# Reading an Antibody Interface on UPF0235 Protein HKO70_01645

The most distinctive residue at this site is a proline, set in a short loop just after a tryptophan. It offers the binder a compact, greasy surface, with acidic and basic residues close by. The target is UPF0235 protein HKO70_01645 from Acidimicrobiia, and the binder is an antibody Fv. Structures and outcomes alike were computed; nothing here was measured in a binding experiment.

Target sequence: MADPLRFEVRVRPRARSTSVGGTWGPADALVVSVTAPAVDGQGNRAVLKLLASALHVRPRQLSIASGAHHRSKVIELSDPPPGTRDRLEHLRVDPG

Starting antibody, heavy-chain then light-chain variable domain: VH: EVQLQQSGPELVKPGASVKVSCKASGYTFTDYAIYWVKQNHGESLEWIAYITYYRDRTFYNQKFQGKATVTLDKSSSTAFMHLNSLTSEDSAVYYCARAKDSLDFWGQGTLVTVSA VL: QAVVTQESALTTSPGETVTLTCRSSTGADLDGYYVNWVQEKPDHLFSGLIGVMNKRLPGVPARFSGSLTGDKAVLTITGAQTEDEAIYFCALIYGRGLVFGGGTKLTVL

This is the structural model for those sequences.
Amino acid sequence: MADPLRFEVRVRPRARSTSVGGTWGPADALVVSVTAPAVDGQGNRAVLKLLASALHVRPRQLSIASGAHHRSKVIELSDPPPGTRDRLEHLRVDPG
Amino acid sequence: EVQLQQSGPELVKPGASVKVSCKASGYTFTDYAIYWVKQNHGESLEWIAYITYYRDRTFYNQKFQGKATVTLDKSSSTAFMHLNSLTSEDSAVYYCARAKDSLDFWGQGTLVTVSA
Amino acid sequence: QAVVTQESALTTSPGETVTLTCRSSTGADLDGYYVNWVQEKPDHLFSGLIGVMNKRLPGVPARFSGSLTGDKAVLTITGAQTEDEAIYFCALIYGRGLVFGGGTKLTVL
């Protein structure tokens, strides 16, 4: 069982389309674009669903460790598959 | 204790180049970006660039593209800024500062004077 | 045109409460930024005061606090001290950029 992985995301709400990719700010937060408002349960579920798809993990493995009511969130991935860190970096490099 | 130690003052002629260093200590260098800032005569501040340690990713203020180049030496925890083709308009105090989400610690500044 | 504006100068006295303002020049909300407050003391001594989410940064006295609503960020010094005489900048991180306000020179008599 792999140790949990934490990483930062920056949510772009009310985007024209959904996407995962690119960075925001000095911490290289992974950008997640959603069409919904970012700050409630609907927005949070959309963010976790997009991240699960982009990381090839199950949504149940992802949770919001902090920032549930903010655009800047810390995500925790439980039991990350091998290669998850490389996949995250690939997503950060890809402009989305 | 967190410290950003910058290189000493530079007095140079127009057309020359300078390299300003910023040595970090007292923290995990990989956790923070390094920002470079110019302080002009009127005490106004302008962002020049930042570099992230994770991937050596650099981002520049468009005004300083072609003027400034920022790099890291990971083995010495030192950030660098090169300024080329200096003119009197480049005379200023230059700072490095670290940020994860906030600009909490700053270097002491490096005075660059460009004089004929 | 500046992205934000600050008072150019303010005067206060020891023990007084003073507020410094950083306001969007266009009226746009500032909540999309990481808004910081930075202090410059004499001889170019810069340090962070208030960070993202109005977090008071390490070593900063409790008399400093921040707030952010809509198009305005405010730095409050509750019970100003003579050593608080300095220049205060708001600094805004947005995406891959950083902008500064013009700075407020605070004089403490």
């Amino acid at each position: 069982m792999a140790d949990p992985l934490r990483f930062e995301v920056r949510v772009r709400p009310r985007a024209r389309s959904t996407s995962v990719g690119g960075t925001w700010g000095p911490a290289d937060a992974l950008v997640v674009s959603v069409t919904a408002p970012a700050v409630d349960g609907q927005g949070n579920r959309a963010v976790l669903k997009l991240l699960a798809s982009a990381l090839h993990v199950r949504p149940r493995q992802l949770s919001i460790a902090s920032g549930a009511h903010h655009r800047s969130k810390v995500i925790e991935l439980s039991d990350p598959p091998p290669g998850t860190r490389d996949r995250l970096e690939h997503l950060r490099v890809d402009p989305g | 204790e967190v410290q950003l130690q910058q290189s000493g003052p530079e007095l140079v002629k127009p057309g020359a180049s300078v390299k300003v260093s910023c040595k970090a200590s007292g923290y995990t260098f990989t956790d923070y970006a390094i920002y470079w800032v110019k302080q002009n005569h009127g005490e106004s501040l302008e962002w020049i660039a930042y570099i992230t340690y994770y991937r050596d990713r650099t981002f520049y203020n468009q005004k300083f593209q072609g003027k400034a180049t920022v790099t890291l030496d990971k083995s010495s925890s030192t950030a660098f800024m090169h300024l080329n083709s200096l003119t009197s308009e480049d005379s200023a105090v230059y700072y490095c500062a670290r940020a994860k989400d906030s600009l909490d610690f700053w270097g002491q500044g490096t005075l660059v004077t460009v004089s004929a | 045109q500046a992205v934000v504006t600050q008072e150019s100068a303010l005067t206060t006295s020891p023990g007084e409460t003073v507020t410094l303002t950083c306001r969007s020049s266009t009226g746009a909300d500032l909540d999309g930024y990481y808004v910081n407050w930075v202090q410059e003391k004499p001889d170019h001594l810069f340090s962070g005061l208030i960070g993202v989410m109005n977090k008071r940064l390490p070593g900063v006295p409790a008399r400093f606090s921040g707030s952010l609503t809509g198009d305005k960020a405010v730095l409050t010094i509750t019970g100003a001290q003579t050593e608080d005489e300095a220049i205060y900048f708001c600094a805004l991180i947005y995406g891959r950029g950083l902008v500064f306000g013009g700075g407020t020179k605070l004089t403490v008599l």

Numbering runs sequentially along each chain. The proline is target P26, between G25 and A27, with W24 and D28 just beyond. Target R10 and R71 lie on the light-chain side, and E89 and R92 sit on a nearby helix. The starting antibody was the first baseline, and each step was compared with the baseline of the moment.

## The proline loop and its neighbours

Step 1 made two edits, A to G at position 99 of the heavy chain and G to Q at position 32 of the light chain. In comparison to the baseline, this binder showed a predicted loss of affinity, so neither edit was kept. Heavy-chain A99 had rested on P26, and light-chain G32 had made a backbone hydrogen bond to R10. Neither new residue could be placed reliably. Glycine has no side chain to offer the proline, which may have contributed.

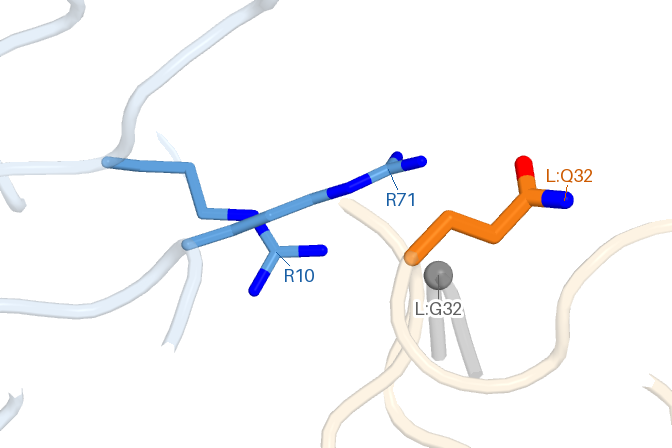
Light-chain G to Q at position 32 near target R10 and R71, with the old side chain gray, the new one orange and the target blue. Throughout, dashed lines are the polar contacts of just the one model drawn; some don't hold up in repeat predictions, and the text doesn't count them.

Step 2 paired F to R at position 59 of the heavy chain with G to S at position 95 of the light chain. The pair was predicted to be detrimental to binding, and the baseline stood. Heavy-chain F59 had no steady contact with the target, while light-chain G95 shared a backbone-to-backbone hydrogen bond with G25. The new side chains had no dependable position, so the contacts do not explain the loss.

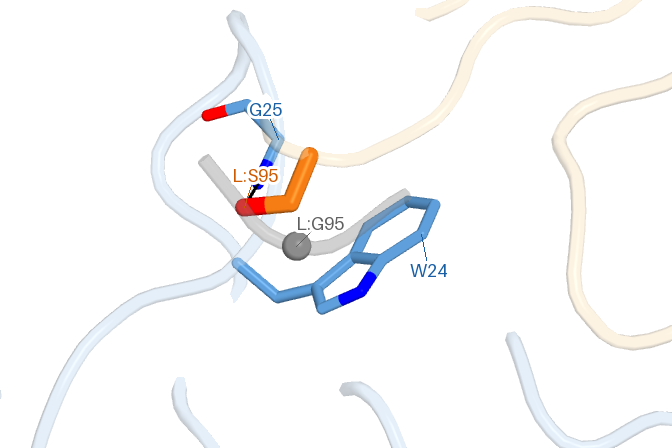
Light-chain G to S at position 95, with target W24 and G25.

Step 3 combined Y to W at position 35 of the heavy chain with R to Y at position 96 of the light chain. Under these edits, interaction with the target was predicted to be disfavoured, and both were dropped. Heavy-chain Y35 had lain against P26, and light-chain R96 had hydrogen-bonded to T23. The replacements were not confidently modelled. Tyrosine lacks arginine's positive charge, a possible handicap beside D28.

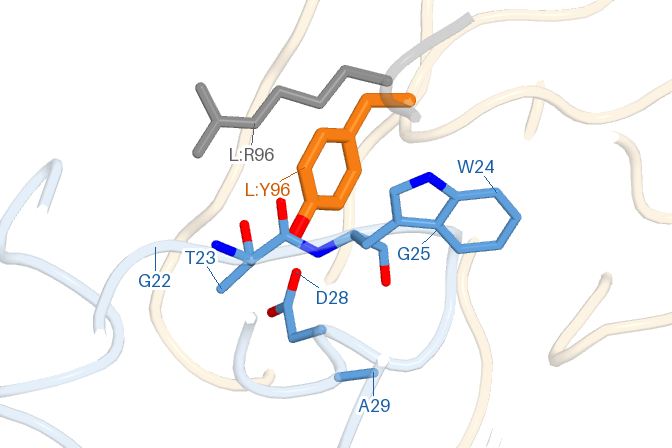
Light-chain R to Y at position 96, laid onto the earlier design's pose, near target T23, W24, G25 and D28.

## The helix edge and the loop's aspartate

Step 4 brought R to K at position 57 of the heavy chain and M to T at position 53 of the light chain. In comparison to the baseline, the binder carrying them showed a predicted loss of affinity, and it was set aside. Heavy-chain R57 had only grazed the target, around D28 and E89, whereas light-chain M53 had sat against H70. Neither new side chain was placed with confidence. Threonine is smaller than methionine and probably covers the histidine less well.

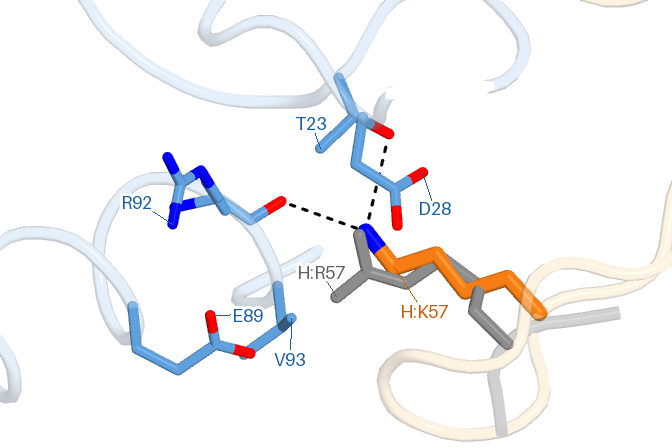
Heavy-chain R to K at position 57, near target D28, E89 and R92.

Step 5 made three edits: R to Y at position 55 of the heavy chain, with Y to D at position 33 and Y to V at position 94 of the light chain. Together they were predicted to be detrimental to binding, so the baseline was unchanged. Heavy-chain R55 had formed a salt bridge with E89, despite having the like-charged R92 nearby. The light-chain tyrosines had made only slight contact, Y33 with R10 and Y94 with W24. No new position was reliable, but tyrosine cannot replace arginine's charge opposite E89, which may be part of the cost.

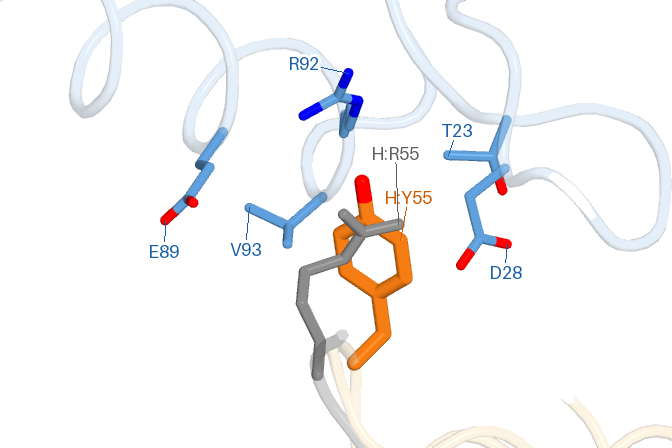
Heavy-chain R to Y at position 55, near target D28, E89 and R92.

Step 6 stayed on the heavy chain, with T to H at position 52 and K to Q at position 100. Interaction with the target was predicted to be disfavoured, and neither edit went forward. T52 had packed against D28 and hydrogen-bonded to it; K100 had skimmed E8, P26 and A27. The new side chains had no trustworthy placement. Glutamine is neutral, so it would give up lysine's likely attraction to E8.

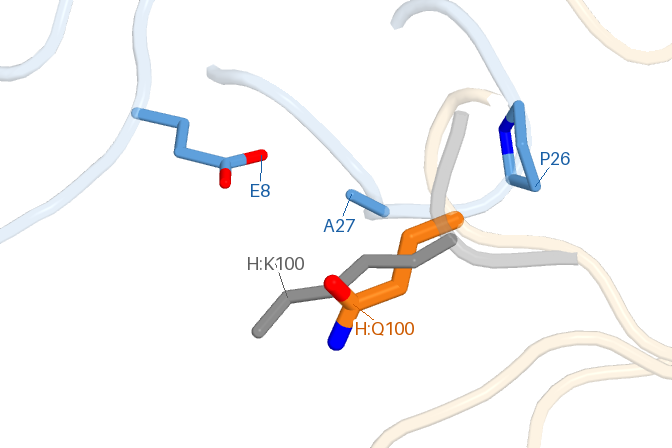
Heavy-chain K to Q at position 100, laid onto the earlier design's pose, near target E8, P26 and A27.

## Around P26, W24 and G25

Step 7 put Y to K at position 35 of the heavy chain beside Y to Q at position 94 of the light chain. In comparison to the baseline, this binder showed a predicted loss of affinity and was not adopted. Heavy-chain Y35 had been packed on P26, and light-chain Y94 had lightly touched W24. Neither replacement was confidently positioned. Both edits swapped an aromatic ring for a polar chain, probably a poor exchange beside proline and tryptophan.

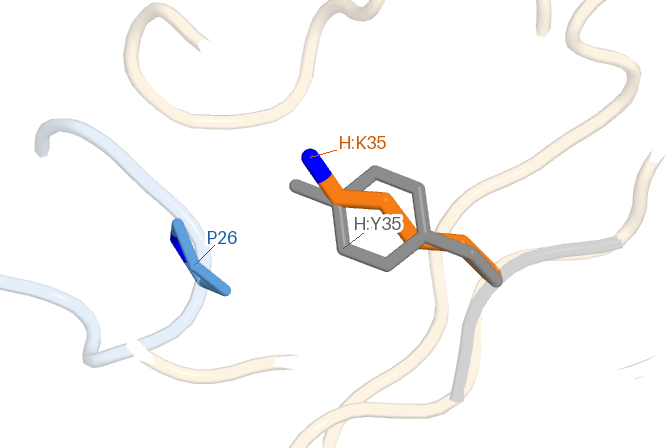
Heavy-chain Y to K at position 35, laid onto the earlier design's pose, with target P26.

Step 8 joined Y to F at position 54 of the heavy chain with G to D at position 95 of the light chain. The pair was predicted to be beneficial for binding, and both edits entered the baseline. Heavy-chain F54 moved from A27 and D28 to pack on D28, E89 and R92. Light-chain D95 packed on W24, and its side chain hydrogen-bonded to the backbone of G25, replacing the old backbone pairing. Heavy-chain T52 lost its contacts with D28, and R55 its packing on E89. The new light-chain contacts plausibly helped, but the edits were not tested apart.

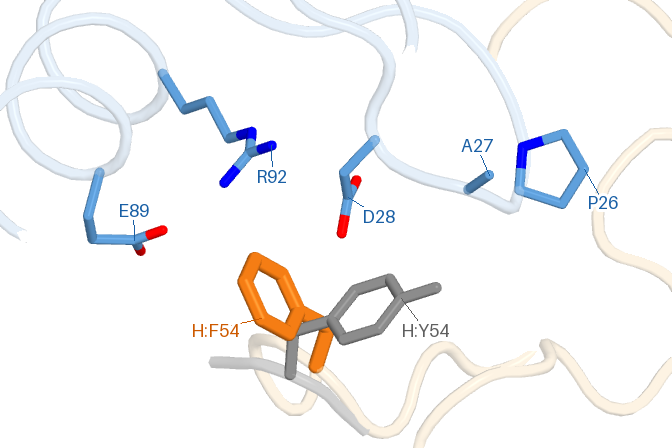
Heavy-chain Y to F at position 54, near target P26, A27, D28, E89 and R92.

Step 9 changed only the light chain: G to R at position 32, Y to W at position 34 and I to F at position 93. Interaction with the target was predicted to be strongly disfavoured, and the baseline held. G32 had kept its backbone hydrogen bond to R10, Y34 had packed on W24, P26 and S72, and I93 had covered P26. None of the new side chains was reliably placed. An arginine at position 32 would probably be repelled by R10 and R71.

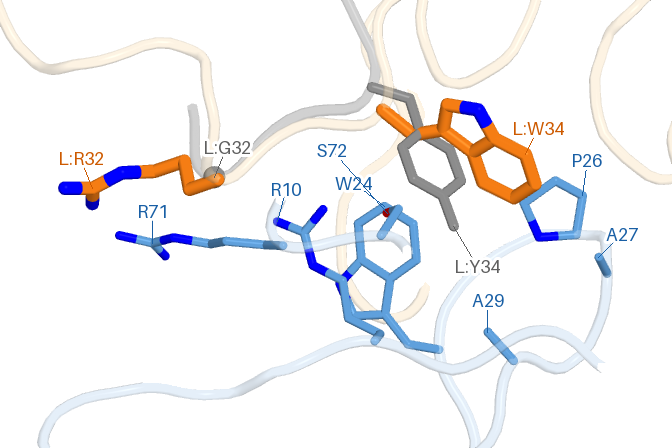
Light-chain Y to W at position 34 and G to R at position 32, near target R10, W24, P26 and R71.

## The arginine patch

Step 10 introduced A to L at position 99 of the heavy chain and D to W at position 31 of the light chain. In comparison to the baseline, the binder showed a large predicted loss of affinity, and both edits were discarded. Heavy-chain A99 had by now only brushed P26, but light-chain D31 had formed a salt bridge with R71. The new residues could not be positioned with confidence. Tryptophan has no negative charge to keep that salt bridge, a likely part of the loss.

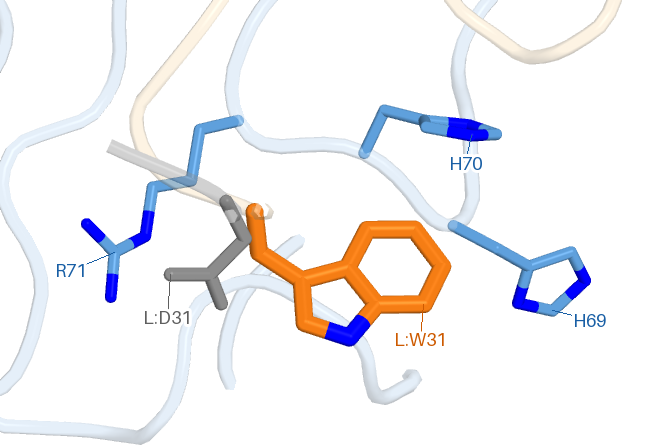
Light-chain D to W at position 31, with target H69, H70 and R71.

Step 11 carried T to S at position 52 of the heavy chain, with D to Y at position 31 and G to D at position 32 of the light chain. The trio was predicted to be beneficial for binding, and it became part of the baseline. Light-chain D32 took over the salt bridge with R71, while Y31 packed on R71 and made backbone hydrogen bonds to R10 and R71. Heavy-chain S52 lost T52's contact with P26, but F54 shifted onto P26 and A27, and the Y50 side chain hydrogen-bonded to the backbone of P26. Keeping a negative charge opposite R71 probably mattered, though the three edits cannot be separated.

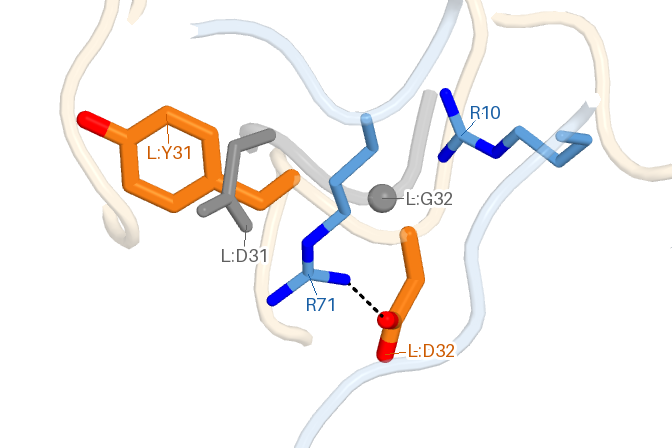
Light-chain G to D at position 32 and D to Y at position 31, with target R10 and R71.

## From P26 across to E8

Step 12 tried Y to S at position 50 of the heavy chain, with M to F at position 53 and R to E at position 96 of the light chain. Interaction with the target was predicted to be strongly disfavoured, so all three were rejected. Heavy-chain Y50 had packed on P26 and hydrogen-bonded to its backbone, light-chain M53 had packed on H70, and light-chain R96 had only touched G25. No replacement had a dependable position. Serine is too small to cover the proline as tyrosine does, a likely contributor.

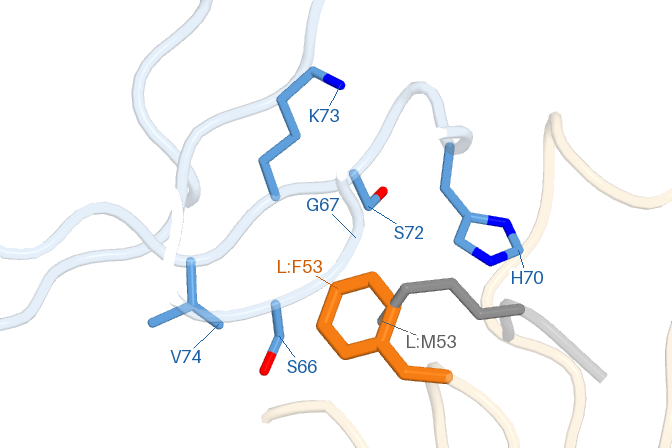
Light-chain M to F at position 53, near target G67, H70 and S72.

Step 13 set K to R at position 100 of the heavy chain alongside K to S at position 55 of the light chain. In comparison to the baseline, this binder showed a predicted gain in affinity, and both edits were carried forward. Heavy-chain R100 kept the packing on A27 and added a salt bridge with E8. Light-chain position 55 had no steady contact before or after, although nearby M53 gained packing on G67. The new pairing of opposite charges at E8 is the likelier source of the gain.

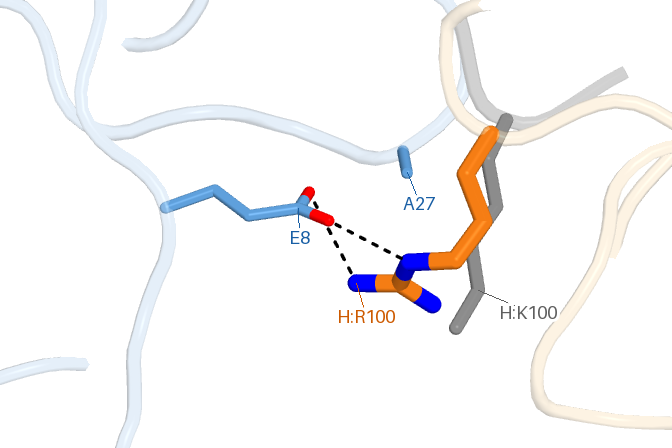
Heavy-chain K to R at position 100, with target E8 and A27.

## Charges at D28 and E89

Step 14 made D to G at position 56 of the heavy chain and R to K at position 96 of the light chain. The pair was predicted to be highly detrimental to binding, and the baseline was retained. Light-chain R96 had formed a salt bridge with D28; K96 had no steady contact. Heavy-chain G56 only grazed D28, where D56 had touched nothing steadily. Heavy-chain S52 gained a hydrogen bond to D28, but Y50 lost its bond to P26 and F54 its packing on P26 and A27. Lysine shares arginine's charge, so charge alone was apparently not enough at position 96.

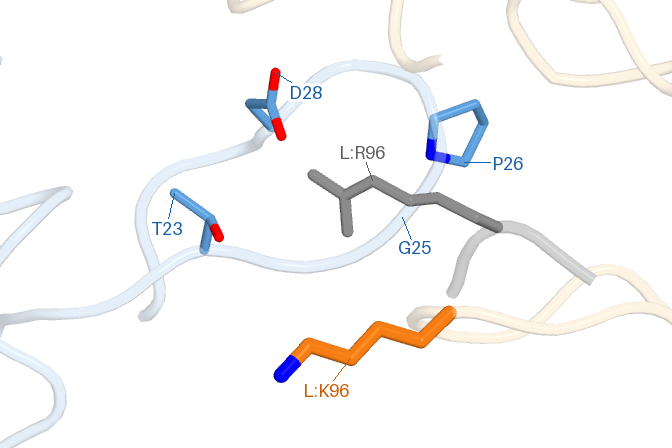
Light-chain R to K at position 96, near target T23, G25, P26 and D28.

Step 15 combined R to G at position 55 of the heavy chain with D to E at position 95 and R to L at position 96 of the light chain. Interaction with the target was predicted to be strongly disfavoured, and the baseline stayed in place. Heavy-chain R55 had bridged D28 and E89, while G55 barely reached D28. Light-chain E95 still packed on W24 but lost the hydrogen bond to G25, and L96 lost the salt bridge with D28. Removing two positive charges from an acidic area probably accounts for much of the damage.

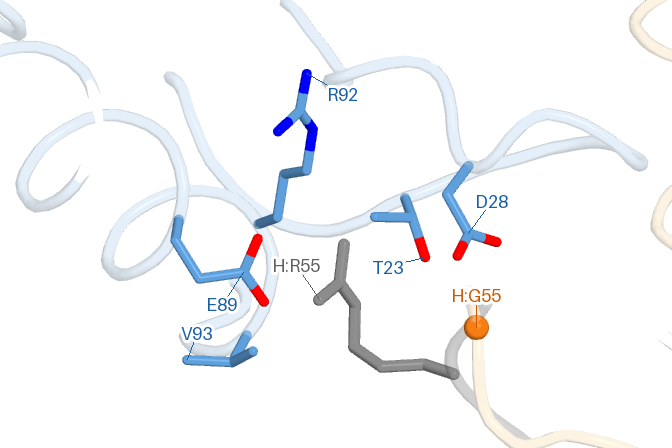
Heavy-chain R to G at position 55, near target D28, E89, R92 and V93.

## The best design and what this target wants

The best design was the baseline from step 13, predicted to bind far better than the starting antibody, with moderate confidence in its modelled interface. It carried S52, F54 and R100 in the heavy chain, and Y31, D32, S55 and D95 in the light chain.

Final antibody, heavy-chain then light-chain variable domain: VH: EVQLQQSGPELVKPGASVKVSCKASGYTFTDYAIYWVKQNHGESLEWIAYISYFRDRTFYNQKFQGKATVTLDKSSSTAFMHLNSLTSEDSAVYYCARARDSLDFWGQGTLVTVSA VL: QAVVTQESALTTSPGETVTLTCRSSTGADLYDYYVNWVQEKPDHLFSGLIGVMNSRLPGVPARFSGSLTGDKAVLTITGAQTEDEAIYFCALIYDRGLVFGGGTKLTVL

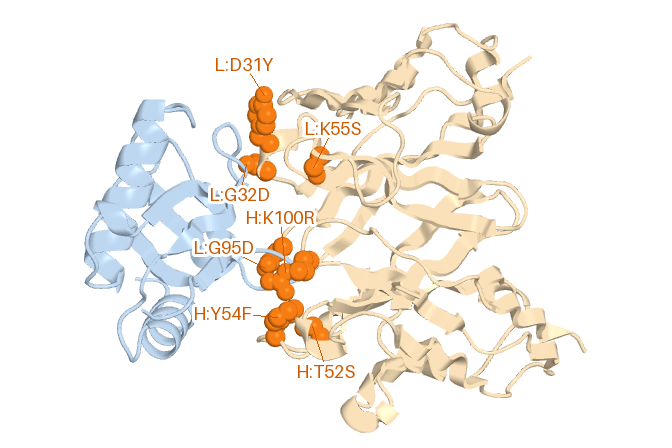
The whole final complex, target pale blue and binder pale orange, with side chains that differ from the start as orange spheres.

The predictions favor surrounding P26 with well-fitted, mostly nonpolar or aromatic side chains. Heavy-chain Y35, Y50 and F54 and light-chain Y34 and I93 do this in the final model. Replacing Y35 with either tryptophan or lysine came with a loss, so an aromatic ring alone may not suffice there. Heavy-chain position 99 seems to suit alanine better than glycine or leucine, though each was tested with another edit.

Charge should answer charge. Arginine is favored at heavy-chain position 55, facing D28 and E89, at heavy-chain position 100, facing E8, and at light-chain position 96, facing D28. At that last position tyrosine, glutamate, lysine and leucine all appeared in losing combinations. Opposite R71, the light chain wants a negative charge, placed at position 32 once tyrosine holds position 31; arginine at position 32 is best avoided.

At light-chain position 95, aspartate joins W24 and G25, and neither serine nor the longer glutamate appeared in a favored design. Methionine at light-chain position 53 suits the surface by G67 and H70 better, on present evidence, than threonine or phenylalanine. Since every step changed more than one residue, these preferences are predictions to test one edit at a time.